# Antibody Fv design against an archaeal HigB family toxin

Target, a type II toxin-antitoxin system HigB family toxin from Archaea: MEYSLEFDEGWDHYFKKLDKSMKGRVWKKILQLKGNIPSRHLKKGLDFYVSEIGQYRLCYKIDGKKMAKTIYFVGTHKEYEKWLGI

Starting Fv, numbered sequentially along each chain: VH: QVQLQESGPGLVKPSETLSLTCTVSGGSISFEELSWIRQPPGKGLEWIGYIYDDGRSNYNPSLKSRVTISVDTAKNQFSLNLNSVTAADTAVYYCARRAMDITPSRTLSDVSDVWGQGTPVTVSS VL: DIVMTQSPLSLPVTPGEPASMSCRSSQSLEDDDGDSLFDWYLQKPGQSPQLLIYLVDYRASGVSDRFSGSGSGTNFTLKISRVEAEDVGVYYCMQYYDSPETFGPGTKVDIK

The two are predicted to dock like this:
Amino acid sequence: MEYSLEFDEGWDHYFKKLDKSMKGRVWKKILQLKGNIPSRHLKKGLDFYVSEIGQYRLCYKIDGKKMAKTIYFVGTHKEYEKWLGI
Amino acid sequence: QVQLQESGPGLVKPSETLSLTCTVSGGSISFEELSWIRQPPGKGLEWIGYIYDDGRSNYNPSLKSRVTISVDTAKNQFSLNLNSVTAADTAVYYCARRAMDITPSRTLSDVSDVWGQGTPVTVSS
Amino acid sequence: DIVMTQSPLSLPVTPGEPASMSCRSSQSLEDDDGDSLFDWYLQKPGQSPQLLIYLVDYRASGVSDRFSGSGSGTNFTLKISRVEAEDVGVYYCMQYYDSPETFGPGTKVDIK
């Protein structure tokens, strides 16, 4: 049983900036999200899950009823803090 | 369906510049990895380099002093220039495009990795 | 440069039987997450190379489920569960963990 993957409208902006090796690493992580993997939920009223890929952060939401994950962001830790507004 | 086609002269004299163009149809080249690879007669594959349309590039160090890859996004084309060729540069030259795309409905798509059919280049006087 | 080696260089096969080939890298291809930046390509006679397996074990679009990839670190394997005549050609492994990107010398698969 697999999750469907969807991408937020802003996703392209973040992914396109990655170099080749990082695109490969991020894409492997995205493909793994199709499965039921351990996922770390953000706190403080932020309804996102995050995965770490070296110095990068991949952020997504999970809808267990629809069996869907929506990917919103990938970027450095600094970009991630800016994206969150903190 | 994305297609790539190499074009350029099949015969180049020693010491001259090899110039090839790859035309991409059925897909955009914006923010996609655009590569050149070559295969000498009866031998394996040698990566030449890649470029993105924003100028990020990487070249094989063995060729870096002689090679330039360029992009013309308006024509959906990218090109290879290899200076000062010798007989060792005789090979079939391939262009390739690799994309990790999403669909227009914003769902996961497969990795797209498409090569041209290859164009033979002979370096001879 | 990361040197890729393949074994065997020539692999005679019988249709209907399984086949296996290996690729080794001169250094680990694993990133911090244990994922290897490693692909398999097939070049059929008279054709350009085509992506077969990407990121070690993901089949490219349109590739038969008879093909499977595995491995990690420096040791990678491609298997064909049941060989067909259309599988003949040269199989290349490729890494893009470090520059320059490098291919193995190829395993030539032919029908016996």

All structures and binding effects described here come from computation rather than measurement.

## Round 1

With heavy M100F and D101N, the modelled interface improves. Heavy Met100, in CDR-H3, lies against target Phe15, Lys23, Gly24 and Trp27, and phenylalanine keeps all but the Gly24 contact. Its ring plausibly suits the aromatic neighbours, while heavy 101 only grazes Trp27 in either form. Heavy Leu108 also gains a backbone hydrogen bond with target Leu5, and heavy Arg106 and light Tyr96 add contacts with target Phe7 and Ser21. Both substitutions enter the template.

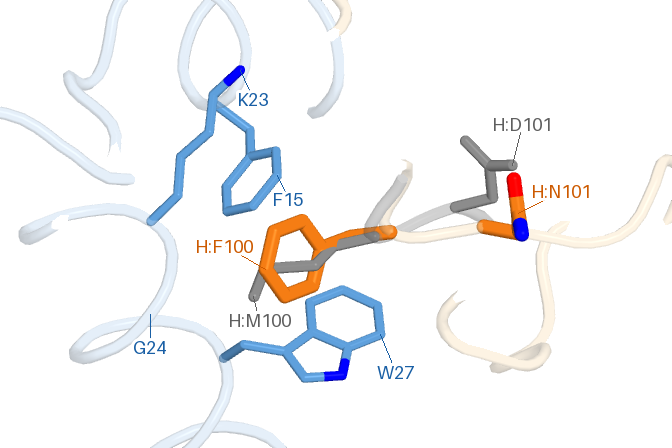
Heavy M100F and D101N beside target Phe15, Lys23, Gly24 and Trp27, with old side chains gray, new ones orange and target residues blue. Dashes in these pictures mark polar contacts in a single prediction; a bond that most other predictions lack is treated as absent in the text.

## Round 2

Heavy L108Y with light Y58L is predicted to be severely damaging. Heavy Leu108 touches target Leu5, Phe7, Trp27 and Lys34. Tyrosine retains only Trp27, reaches Leu31 and loses the backbone bond to Leu5, suggesting that it is too bulky here. In CDR-L2, light Tyr58 covers target Lys28 and Leu31, whereas leucine merely brushes Leu31. The template stays.

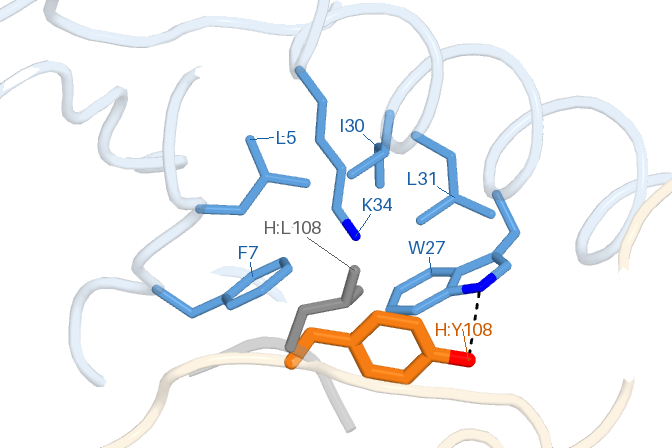
Heavy L108Y among target Leu5, Phe7, Trp27, Leu31 and Lys34.

## Round 3

Under heavy Y50Q and R106Y, the modelled interface deteriorates. Heavy Arg106 pairs its backbone with target Phe7, makes further hydrogen bonds to the Phe7 and Asp8 backbone, and forms a salt bridge with Asp12. Tyrosine preserves the pairing and rests on Phe7 and Glu9, but loses the other polar links, a likely cost. Heavy Gln50 still meets target Lys20, though heavy Glu33 moves its salt bridge from Lys20 to Lys23. Neither substitution is kept.

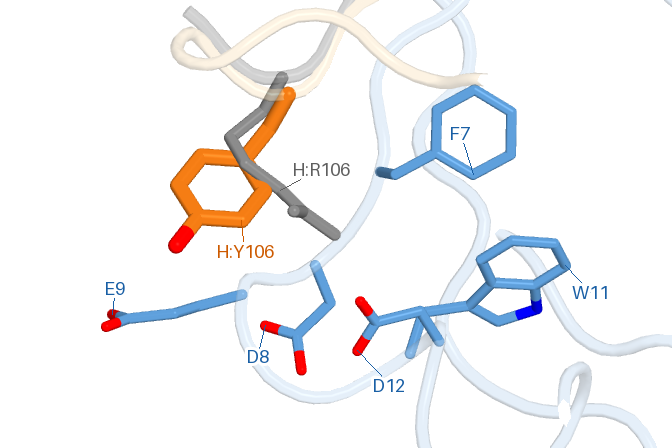
Heavy R106Y near target Phe7, Asp8, Glu9 and Asp12.

## Round 4

Heavy F100L together with light D32G, L55K and Y58F is predicted to be highly damaging. No reliable binding pose emerges, so only the old contacts offer clues. The set removes the ring beside target Phe15 and Trp27 and the salt bridge from light Asp32 to target Arg25. It also puts a positive charge at light 55, which lies against target Lys28, where repulsion is plausible. The template is unchanged.

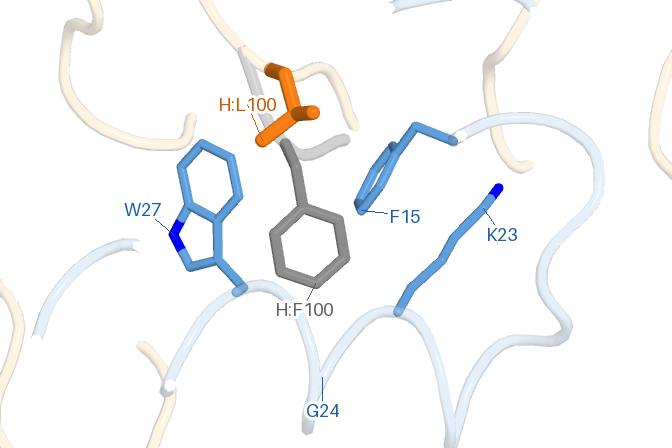
Heavy F100L with target Phe15, Lys23, Gly24 and Trp27.

## Round 5

Heavy E33S and T107R, with light D32E and D35E, are predicted to be advantageous. Heavy Thr107 only skims the target strand, while arginine forms a salt bridge with its Glu6. In CDR-L1, the longer light Glu35 adds a salt bridge to target Lys28 and a hydrogen bond to Gln32, and light Glu32 maintains the bridge to Arg25.

These gains apparently outweigh the loss of the salt bridge from heavy 33 to target Lys20 and the backbone bond from heavy Leu108 to target Leu5. All four substitutions join the template.

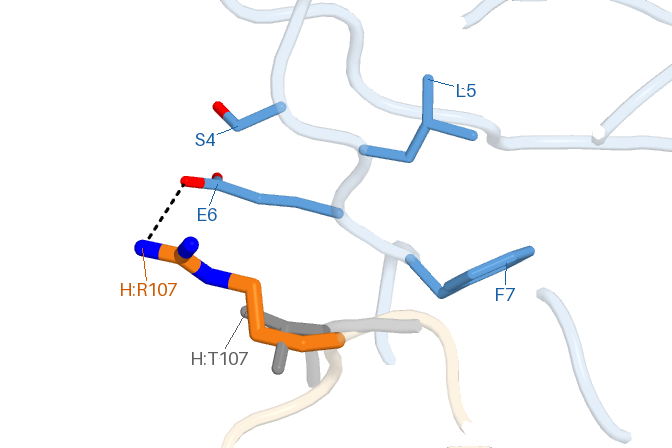
Heavy T107R alongside target Ser4, Leu5, Glu6 and Phe7.

## Round 6

The modelled interface deteriorates sharply with heavy R106T and light L37N and E101D, and the complex cannot be placed with confidence. Threonine lacks the charge that heavy Arg106 offers target Asp12. Asparagine makes light 37 polar where leucine covers target Ser21, Gly24 and Arg25, and aspartate shortens the light-chain salt-bridge partner of target Lys20. Any of these could contribute, and none is retained.

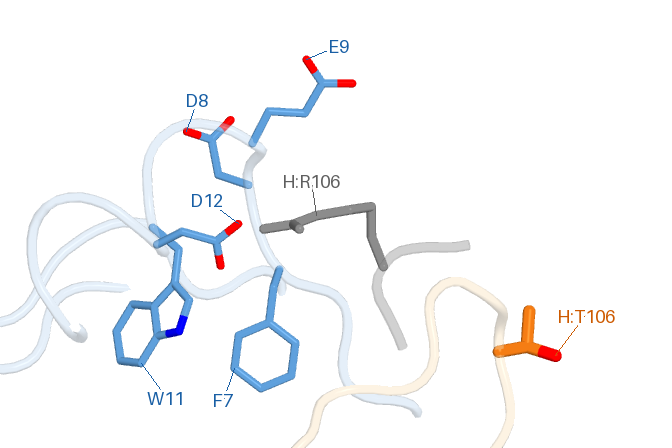
Heavy R106T, laid onto the template's pose, near target Phe7, Asp8 and Asp12.

## Round 7

Combining heavy S33G, Y52F and L108V with light V56I is predicted to do substantial damage. Heavy Gly33 gives up contact with target Lys20, and heavy Phe52, lacking the tyrosine hydroxyl, loses a hydrogen bond to that lysine's backbone. Light 56 loses a marginal touch on target Lys28. Heavy Val108 keeps target Leu5, Phe7 and Trp27 and regains the backbone bond to Leu5, so the losses around Lys20 seem the likelier explanation. The template stands.

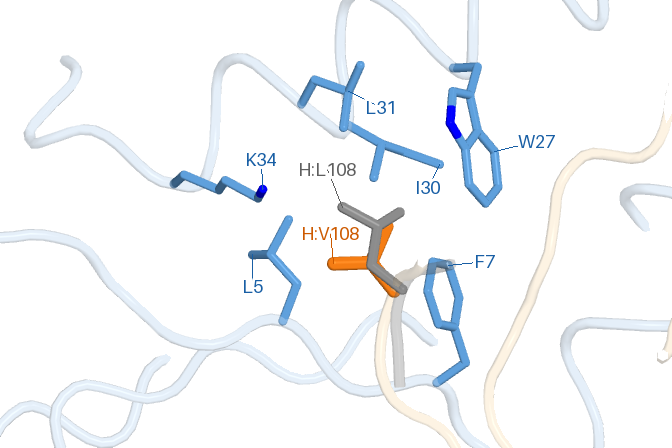
Heavy L108V facing target Leu5, Phe7 and Trp27.

## Round 8

Heavy R56S and R106G cause the modelled interface to deteriorate greatly. In CDR-H2, heavy Arg56 hydrogen-bonds to the backbone of target Lys16, Lys17 and Leu18 at the end of a helix, and serine makes no lasting contact. Heavy Gly106 loses the bonds to target Phe7, Asp8 and Asp12, and neighbouring heavy Arg107 releases target Glu6. Two polar anchors disappear together, leaving their separate costs unknown. Both arginines remain in the template.

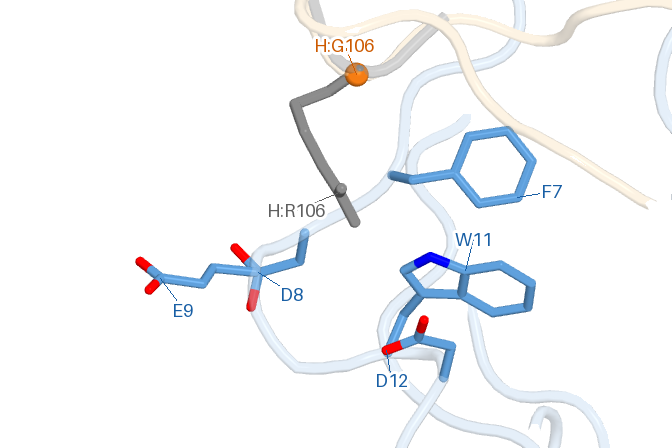
Heavy R106G beside target Phe7, Asp8 and Asp12.

## Round 9

Heavy F100S with light D31P and D33G is predicted to be very damaging. All three positions lose steady contact. Serine is probably too small and polar to replace heavy Phe100 against target Phe15 and Trp27. In CDR-L1, Pro31 no longer meets target Arg25 and Gly33 forfeits a salt bridge to target Lys29, stripping negative charge from a loop that faces a basic helix. The set is discarded.

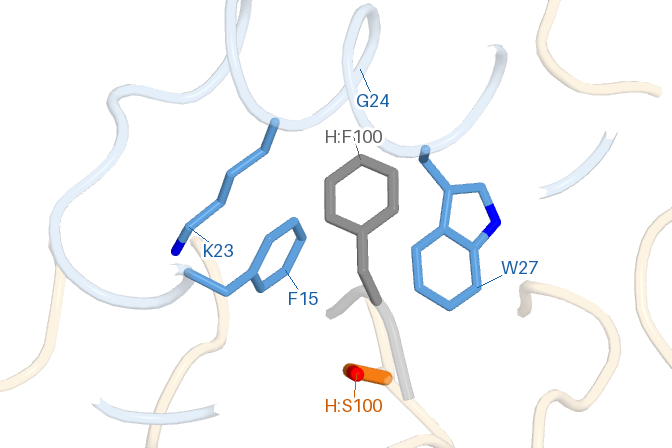
Heavy F100S opposite target Phe15, Lys23, Gly24 and Trp27.

## Round 10

The modelled interface improves with heavy R98Y and L108P and light D33N. Heavy Arg98 holds a positive charge close to target Lys20, whereas tyrosine rests against the lysine and probably relieves that repulsion. Heavy Pro108 preserves the contacts with target Leu5, Phe7 and Trp27 and may stiffen the loop.

Light Asn33 trades the salt bridge with target Lys29 for a hydrogen bond to the Glu52 backbone. The bridge from heavy Arg107 to target Glu6 also goes, so neither bridge appears essential. This design becomes the template.

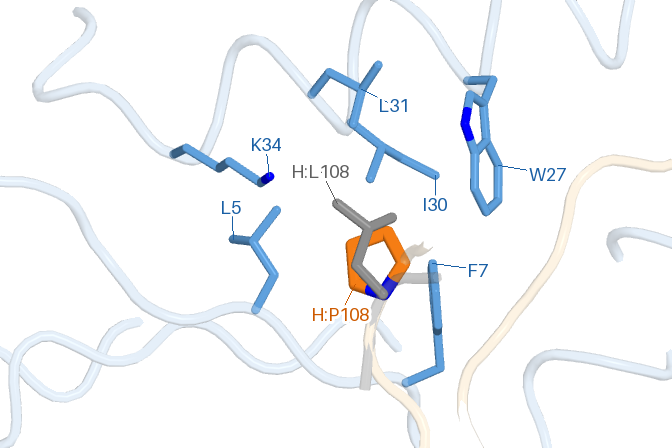
Heavy L108P against target Leu5, Phe7 and Trp27.

## Round 11

Heavy F100T and P108Y are predicted to be severely damaging, and leave no trustworthy pose. Both template residues touch target Trp27. Threonine offers far less nonpolar surface than heavy Phe100, while tyrosine may crowd the site that heavy Pro108 occupies beside target Leu5 and Phe7, as suspected in round 2. The template is retained.

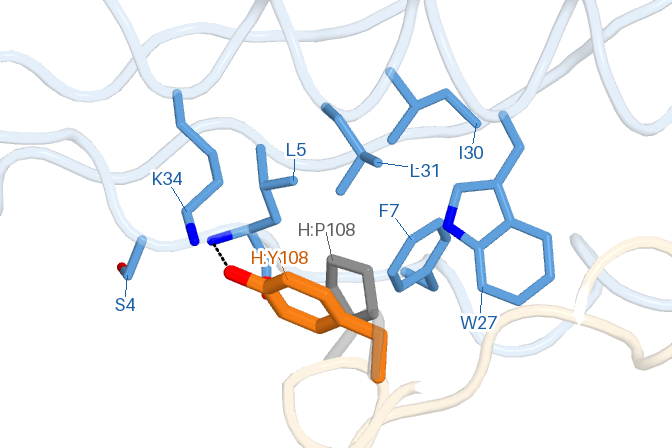
Heavy P108Y near target Leu5, Phe7, Trp27 and Leu31.

## Round 12

With heavy P108T and light L37I, D57L and Y96D, the modelled interface deteriorates drastically. The binding arrangement becomes uncertain. Threonine brings a hydroxyl to the nonpolar patch at target Leu5, Phe7 and Trp27, and aspartate removes the light Tyr96 ring from target Lys20 and Ser21. Isoleucine reshapes the contact of light 37 with the helix, and light 57 loses an acid near target Lys28. Their effects cannot be separated, and none carries forward.

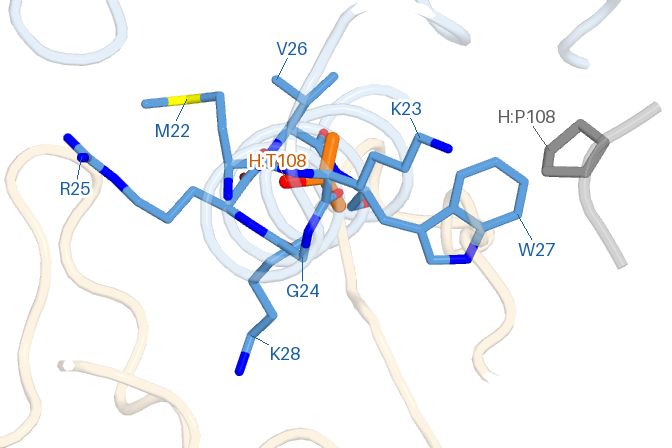
Heavy P108T, laid onto the template's pose, with the target helix from Met22 to Lys28, including Trp27.

## Round 13

Heavy Y98L plus light L37Q and L55I is predicted to be strongly damaging. No dependable pose is available to explain why. In the template, heavy Tyr98 meets target Lys20, light Leu37 covers target Ser21, Gly24 and Arg25, and light Leu55 lies against target Lys28. Losing the ring, adding polarity or moving a side-chain branch could each disturb the fit along this helix. The template holds.

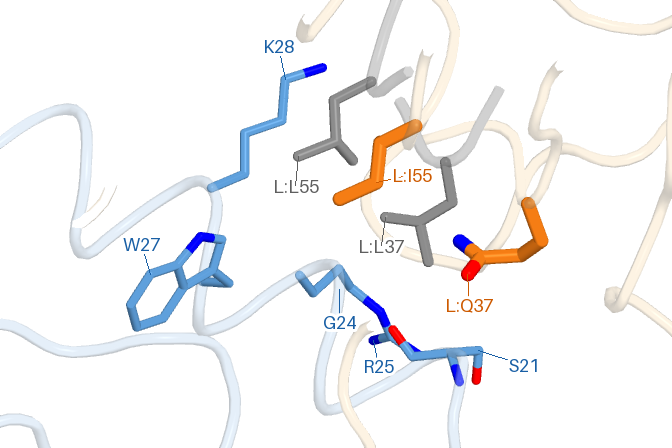
Light L37Q and L55I along target Ser21, Gly24, Arg25 and Lys28.

## Round 14

Heavy Y98R and F100M and light E35D restore starting residues, and the modelled interface deteriorates markedly. Heavy Met100 and light Asp35 keep the same partners, so the contacts explain the size of the drop only in part. Heavy Arg98 makes only glancing contact with target Lys20 and returns positive charge to its vicinity, while heavy Ile102 loses target Trp11. The result supports the template's three residues as a group, and they stay.

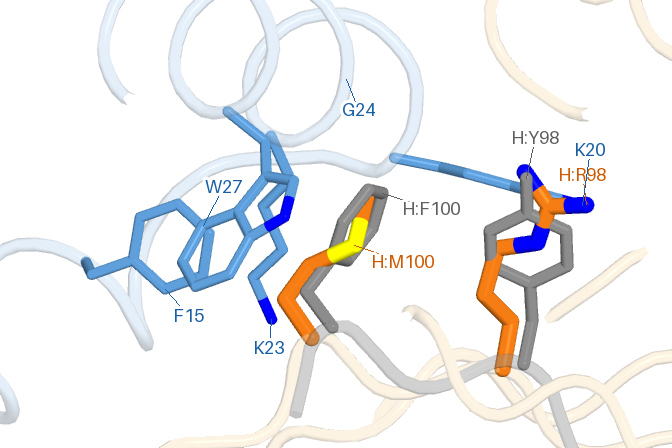
Heavy F100M and Y98R with target Phe15, Lys20, Lys23 and Trp27.

## Round 15

Heavy F31K, R56W and S109I, with light E35Y, are predicted to be highly damaging. The Fv finds no well-defined pose. Lysine replaces the heavy Phe31 ring beside target Lys16, inviting repulsion, and tryptophan is unlikely to reproduce the backbone bonds of heavy Arg56. Light 35 loses its acid beside target Lys28 and Gln32, while heavy 109 grows bulkier near target Trp27. All four are set aside.

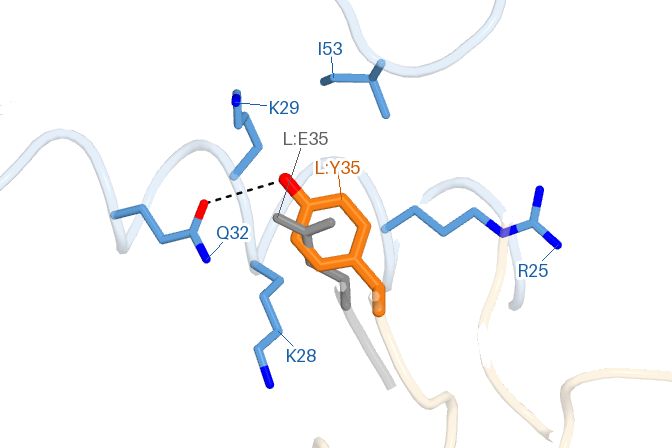
Light E35Y near target Lys28, Lys29 and Gln32.

## Round 16

The modelled interface deteriorates steeply under heavy R56K, I102P and R107V and light Y58F. Heavy Lys56 keeps the charge but no stable contact, suggesting that arginine's guanidinium group is what holds the backbone of target Lys16 to Leu18. Heavy Pro102 retains target Trp11 but loses Phe7, heavy Val107 leaves the strand, and heavy Arg106 drops a hydrogen bond to target Phe7. Light Phe58 still covers target Lys28 and Leu31. The template does not change.

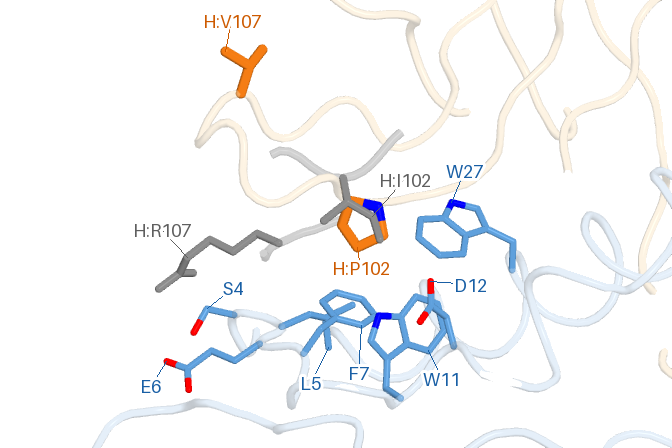
Heavy I102P and R107V beside target Glu6, Phe7 and Trp11.

## Round 17

Heavy S109R with light Y97V is predicted to be damaging. Both positions are peripheral before and after: heavy 109 grazes target Trp27, and light 97 skims target Ser21, with valine also brushing Arg25. These contacts do not explain the decline, although extra positive charge near a basic helix might contribute. Neither substitution is adopted.

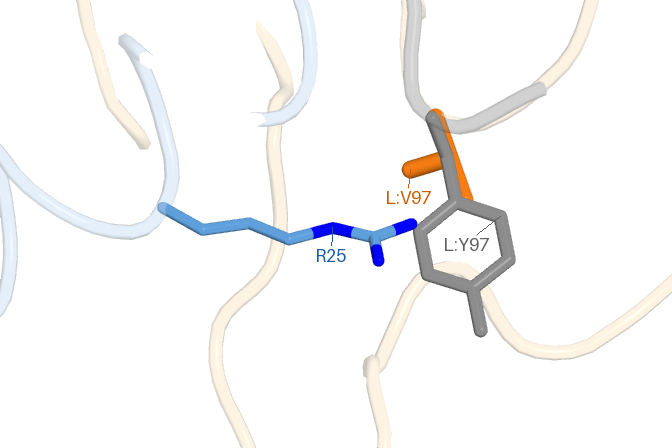
Light Y97V near target Arg25.

## The final design

The best design is the round 10 template, with a confidently modelled interface that is predicted to be much better than the starting one. It carries heavy E33S, R98Y, M100F, D101N, T107R and L108P, and light D32E, D33N and D35E.

Final sequence: VH: QVQLQESGPGLVKPSETLSLTCTVSGGSISFESLSWIRQPPGKGLEWIGYIYDDGRSNYNPSLKSRVTISVDTAKNQFSLNLNSVTAADTAVYYCARYAFNITPSRRPSDVSDVWGQGTPVTVSS VL: DIVMTQSPLSLPVTPGEPASMSCRSSQSLEDENGESLFDWYLQKPGQSPQLLIYLVDYRASGVSDRFSGSGSGTNFTLKISRVEAEDVGVYYCMQYYDSPETFGPGTKVDIK

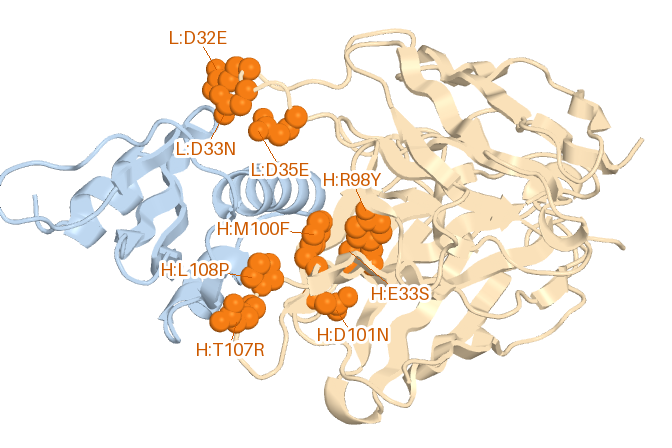
The whole final complex, with the target pale blue, the binder pale orange and side chains that differ from the start as orange spheres.

## What the target wants

Because every round changes several residues, preferences at single positions are inferences. The predictions favor nonpolar CDR-H3 side chains on the target's hydrophobic patch: phenylalanine at heavy 100 against Phe15 and Trp27, isoleucine at heavy 102 against Phe7 and Trp11, and a compact residue such as proline at heavy 108 against Leu5, Phe7 and Trp27. They also favor arginine at heavy 56 and 106, where it bonds to exposed target backbone and, from 106, reaches target Asp12.

Along the basic helix, the favored partners are rings, acids and leucines. Target Lys20 is surrounded by heavy Tyr50, Tyr52 and Tyr98 and light Tyr96 and Glu101. Target Arg25 meets light Asp31 and Leu37, and target Lys28 meets light Glu35, Leu55 and Tyr58.

The predictions argue against small polar residues at heavy 100, tyrosine at heavy 108, replacing either anchoring arginine, and adding positive charge near target Lys16, Lys20 or Lys28.